A minibinder against C-signal, change by change

The starting design was a 78-residue minibinder that lay with one strand alongside C-signal, a protein from Cystobacterineae. All structures and binding outcomes here are predictions, with no experimental affinity data behind them.

The target sequence: MRAFATNVCTGPVDVLINNAGVSGLWCALGDVDYADMARTFTINALGPLRVTSAMLPGLRQGALRRVAHVTSRMGSLAANTDGGAYAYRMSKAALNMAVRSMSTDLRPEGFVTVLLHPGWVQTDMGGPDATLPAPDSVRGMLRVIDGLNPEHSGRFFDYQGTEVPW

The starting binder: ERRVRLDFPEFGADLVFVAYDPEGRKVIFPSDPEGSILRPEQLEVLVERYPRVEVVNEPDKKVERVIRRALRRRRRRR

Folding the sequences together gives this model.
């Protein structure tokens, strides 16, 4: 953590994009792997919080103070009709809550902090039913970030700029 | 180019991409090679969108190859 902050944010940083995340193991309720769940939470929820905290000195020196956190529609309570995926869904819901707090706490300093759902991207995990090419997802998310203003802080968007229910 | 290895696996970011937009604004992408590393086609979008992209931490060889290939493709298109 400290070595990361020392070497990366020694000067101004304008945009932070927390893209790191893992799927975890998708287990039935009776078969949840709690060690894997803890690891999934550490990476998906605690990681963005730790990285953002370490980067605050650099972000405060920057001109834009934009922070985007890649989450998922699977972390939406309102959208969850399928159940399952306890580690992943819970870790992204936890990230969503953390970002709500961060947005509130940092807004007086001019930060714009958002959550982004990248879409159902064609990946090994997405399988043949996923239809969104990864380049389109990234282009969309970067376009959303480029258009951010203070009124967007604390909100949950997809890669097309459409709000995702909490 | 100085590279720093993170010895903190729970951090969730072993790789850091630093990009500069056309106005010189600095964009940081922490990434985790264990499950969230940007796929080759995603990294090509970053190289396409940002004039300058650097890797701060020691990347694995897959990531390094993808970045080099994307930089070569950008040069050929220009």
């Amino acid at each position: 953590m400290r070595a990361f902050a020392t070497n990366v944010c020694t000067g101004p940083v304008d945009v932070l994009i927390n893209n790191a995340g893992v799927s975890g193991l998708w287990c039935a309720l009776g078969d949840v792997d709690y060690a894997d769940m803890a690891r999934t939470f550490t990476i998906n929820a605690l990681g963005p919080l730790r990285v953002t905290s370490a980067m605050l000195p650099g972000l405060r020196q920057g001109a834009l103070r934009r922070v985007a956190h890649v989450t998922s529609r699977m972390g939406s309570l309102a959208a969850n009709t399928d159940g399952g995926a306890y580690a992943y869904r819970m870790s992204k819901a936890a990230l969503n809550m953390a970002v709500r707090s961060m947005s509130t706490d940092l807004r007086p300093e001019g930060f714009v902090t958002v959550l982004l759902h990248p879409g159902w991207v064609q990946t090994d995990m997405g399988g043949p039913d996923a239809t969104l090419p990864a380049p389109d997802s990234v282009r969309g998310m970067l376009r959303v970030i480029d258009g951010l203003n203070p009124e967007h802080s604390g909100r949950f968007f997809d890669y097309q700029g459409t709000e995702v229910p909490w | 180019e100085r590279r720093v290895r993170l010895d903190f696996p729970e951090f969730g970011a072993d790789l850091v991409f630093v990009a500069y937009d056309p106005e010189g604004r600095k964009v940081i992408f922490p990434s985790d090679p264990e499950g969230s590393i940007l796929r080759p086609e995603q990294l090509e979008v970053l190289v396409e969108r940002y004039p300058r992209v650097e890797v701060v931490n020691e990347p694995d060889k897959k990531v390094e190859r993808v970045i080099r290939r994307a930089l070569r493709r950008r040069r050929r298109r220009r």

In the binder's second strand, K26 and I28 made backbone hydrogen bonds to the target's D14, V15 and I17, while side chains from V27 to P30 rested on nearby hydrophobic residues. The following loop ran past target G21. The binder's first helix then covered target A134, P135, V138 and L142, with its E48 and R49 forming salt bridges to target R139 and D146. Each variant was compared with the parent sequence, meaning the best design up to that point.

The change D32->N, in the loop after the strand, was predicted to improve binding greatly. The aspartate had only grazed target A20 and I43. Asparagine settled against A20 and hydrogen-bonded to the backbone of G21, and the binder's P30 and S31 gained hydrogen bonds to the target's N19–A20 segment. A neutral amide can donate a hydrogen bond where a carboxylate cannot, which probably suited this exposed backbone. The variant became the parent sequence.

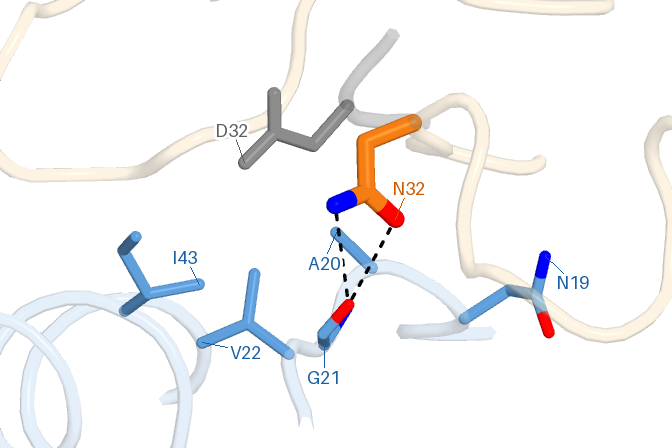
D32->N beside target N19, A20, G21 and V22, with the old side chain gray, the new one orange and target residues blue. Dashes in these pictures mark polar contacts in a single prediction; the text counts only contacts that most of the models share.

With E10->D/E41->D, predicted binding stayed about level, and the parent was kept. Either acid at loop position 10 only brushed target T42 and I43. In the helix, the shorter D41 lost the glutamate's contact with target P135, which suggests that contact contributed little.

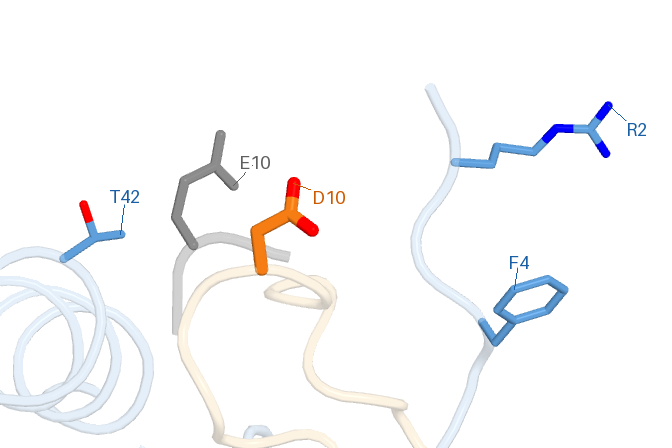
E10->D with target R2, F4 and T42.

V27->R/I37->R was predicted to impair binding and was dropped. In the strand, R27 kept target V15 and exchanged packing on I17 for a salt bridge to D146. In the loop, R37 found no stable partner, and the binder's P30 lost its backbone bonds to target N19 and A20. The salt bridge apparently did not make up for the disturbance, though either arginine could have caused it.

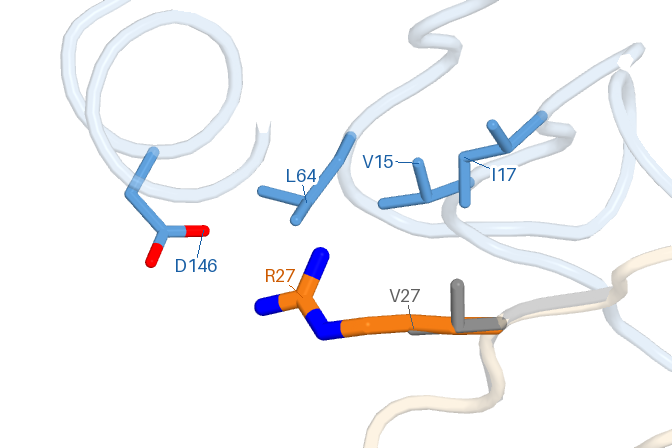
V27->R with target V15, I17, L64 and D146.

Q42->F made little difference to predicted binding and was not adopted. This helix position had touched target A134 and V138, whereas the ring touched only V138. A larger hydrophobic group seemed to offer no advantage there.

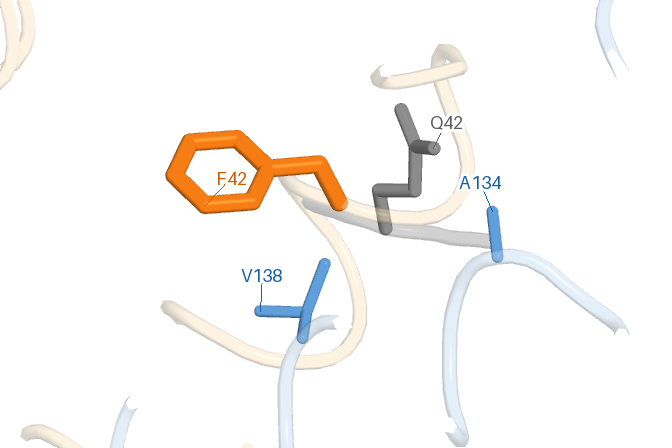
Q42->F with target A134 and V138.

The pair F11->D/P30->A left predicted binding roughly unchanged, so the parent stood. The aspartate gave up the phenylalanine's packing on target G47, R50 and V51. Alanine at 30 kept the backbone bonds to target N19 and A20, added one to I17, and touched V51 in place of L16. Either the ring mattered little or the alanine offset its loss.

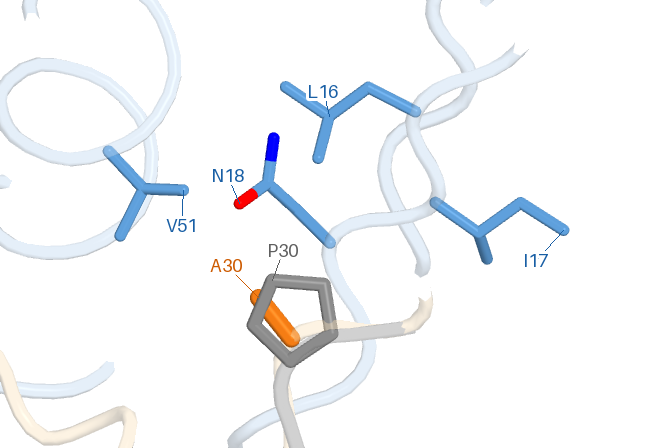
P30->A with target L16, I17, N18 and V51.

For K26->G/F29->H, the prediction was a severe impairment of binding, and the variant was discarded. No reliable bound arrangement emerged. In the parent, K26 had paired with the backbone of target D14 and V15, and F29 had lain on I17 and L142. Glycine tends to destabilize strands and histidine is more polar than phenylalanine, so either change might have unsettled the pairing.

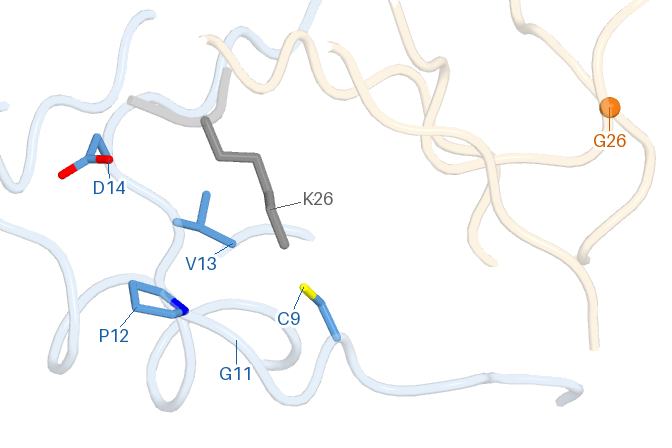
K26->G, laid onto the parent's pose, with target C9, P12, V13 and D14.

V4->L, near the binder's N-terminus, had no appreciable predicted effect on binding and was set aside. The leucine touched target C9 where valine had touched M55, apparently an even trade.

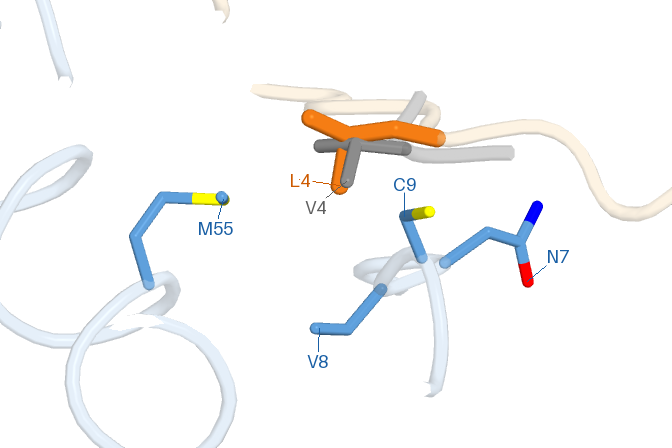
V4->L with target V8, C9 and M55.

Two loop changes, A13->V/G35->S, were together predicted to improve binding. The binder's new V13 made only glancing contact with target A20 and V51. Serine, where glycine had scarcely reached the target, packed on N19 and hydrogen-bonded to its backbone. The binder's F8 also gained contact with target A54, and its F11 with T42 and L46. The hydroxyl offered a plausible explanation, but neither change was tested alone. Both were carried into the new parent sequence.

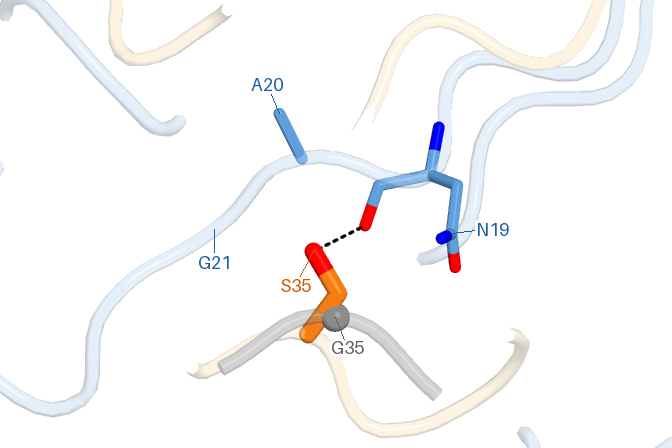
G35->S with target N19, A20 and G21.

V4->I/Y50->E was predicted to impair binding sharply and was rejected. I4 still packed on target A54 but lacked the backbone bond that valine made to target V8 in this parent. Just past the helix, E50 lost the tyrosine's light touch on target L142, and the binder's F29 lost L142 too. A charge may have been unwelcome near that leucine, although these small contact losses did not clearly explain so large a drop.

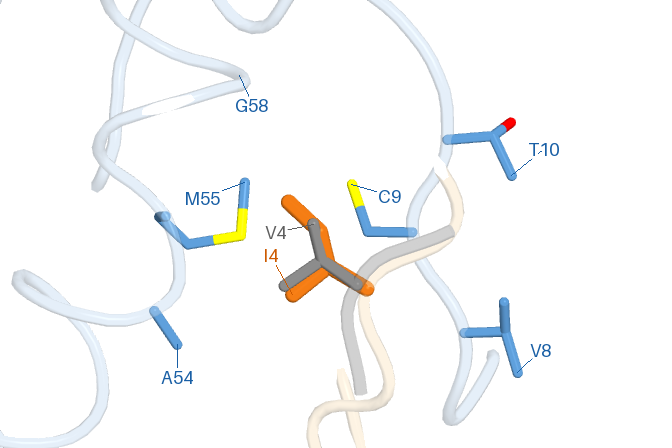
V4->I with target V8, C9, A54 and M55.

Predicted binding was heavily impaired by E1->M/V27->P, which yielded no trustworthy pose and was abandoned. The binder's E1 had hardly met target T10, whereas V27 had sat on V15 and I17 in the middle of the paired strand. Proline lacks a backbone NH and distorts strands, making it the likelier cause, though it was not isolated.

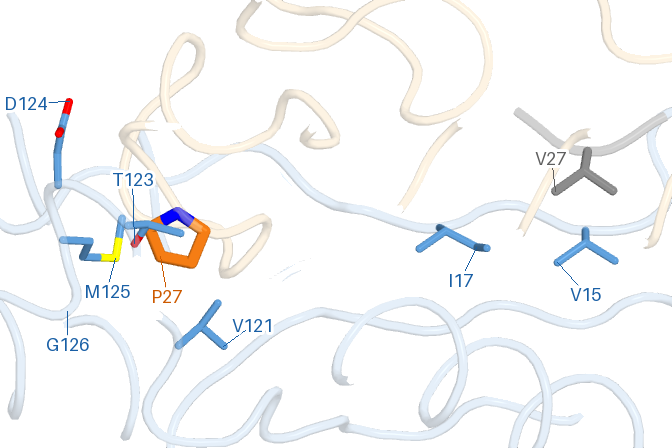
V27->P, laid onto the parent's pose, with target V15 and I17.

I28->Y was predicted to impair binding greatly, and the parent was retained. Tyrosine preserved the backbone bonds to target V15 and I17 and the contact with V13, but packed on M55 instead of L16. The binder's K26 also came off target V13, and its N32 lost the bond to G21. The ring was probably too bulky for the space that isoleucine filled, shifting contacts on both sides.

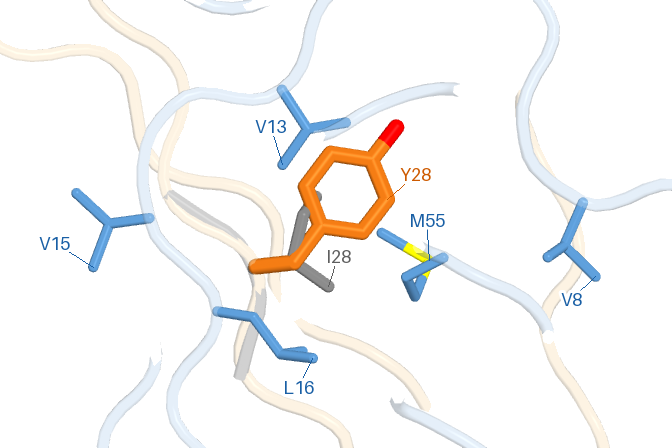
I28->Y with target V13, V15, L16 and M55.

Under V27->H, predicted binding hardly moved, and the change was not kept. Histidine stayed on target V15 and let go of I17. Losing I17 alone therefore seemed unlikely to explain the earlier arginine variant, and position 27 looked more accommodating than position 28.

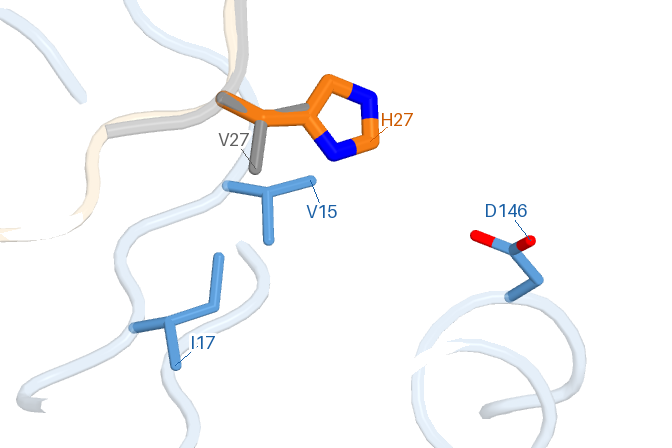
V27->H with target V15, I17 and D146.

The strand change F29->L was predicted to improve binding and entered the parent sequence. Leucine held on to target I17 but no longer reached L142, and the binder's N57 lost contact with target F4. The contacts did not explain the gain. Perhaps a smaller side chain that was still hydrophobic sat more easily against I17.

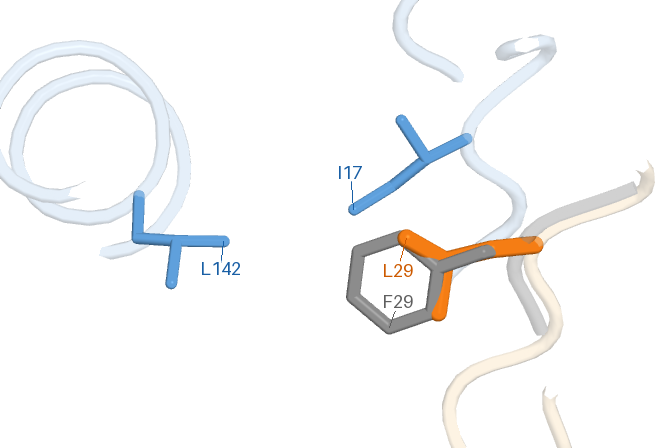
F29->L with target I17 and L142.

P30->D was predicted to impair binding and was not carried forward. The aspartate made hydrogen bonds to the backbone of target N19 and A20 and touched N18, but surrendered proline's packing on L16 and V51. In the following loop, the binder's E34 lost its bond to target S23, and its I37 lost its bond to N19 and its packing on V138. Since alanine had been tolerated in an earlier pair, the likely problem was a charge beside a hydrophobic patch, more than the loss of the proline ring.

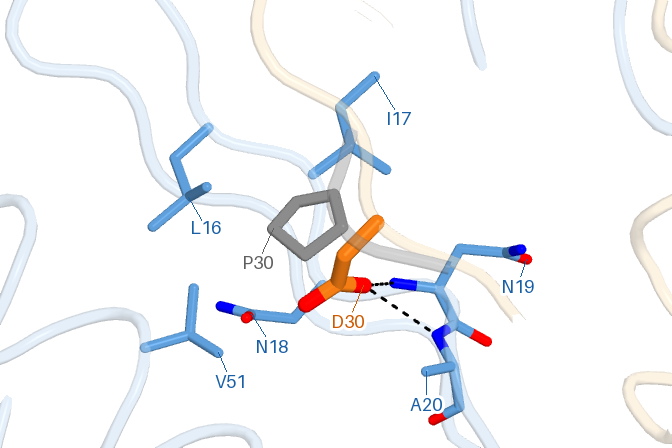
P30->D with target L16, N18, N19, A20 and V51.

S31->P brought a large predicted impairment of binding, with no dependable pose, and was discarded. Serine had hydrogen-bonded to target N19 at the end of the strand. Proline removed both the hydroxyl and the backbone NH and stiffened the chain, any of which could have disrupted the approach to the loop.

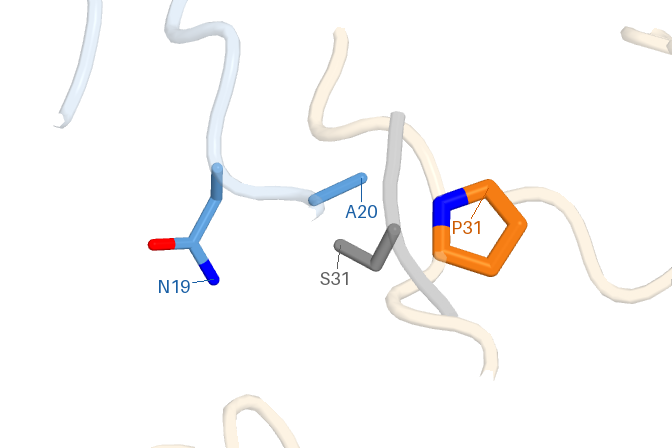
S31->P with target N19 and A20.

The best design overall carried A13->V/F29->L/D32->N/G35->S. It was predicted to bind far better than the start, with a confidently modelled interface.

Its sequence: ERRVRLDFPEFGVDLVFVAYDPEGRKVILPSNPESSILRPEQLEVLVERYPRVEVVNEPDKKVERVIRRALRRRRRRR

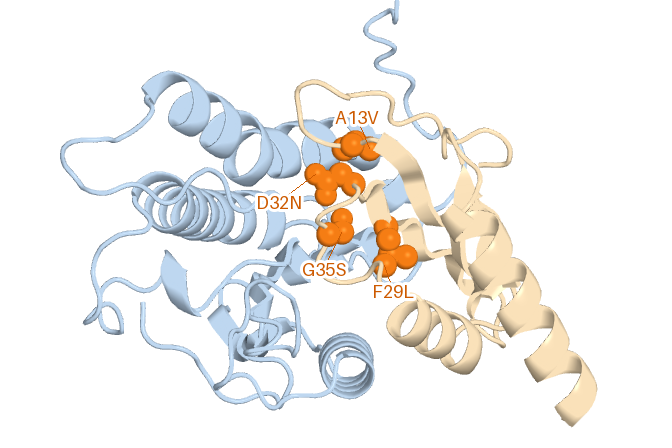
The final complex, with the target pale blue, the binder pale orange and side chains that differ from the start as orange spheres.

The predictions favored a binder whose strand, at positions 26 to 30, paired with the target backbone between D14 and A20. They preferred aliphatic side chains there: isoleucine at 28 against target V13, L16 and M55, leucine at 29 against I17, and a compact nonpolar residue at 30 near V51. Beyond that, they favored small, neutral hydrogen-bonding residues facing target N19 to G21, namely S31 and N32, and possibly S35.

The binder's helix kept its packing along target A134 to L142 and its salt bridges to R139 and D146, though the bridges were never tested directly. Positions 10, 27, 41 and 42 allowed some variation. The models argued against a bulky ring at 28, negative charge at 30 or 32, and proline at 31. Less certainly, because the changes came in pairs, they also disfavored glycine at 26, proline at 27, arginine at 37 and glutamate at 50.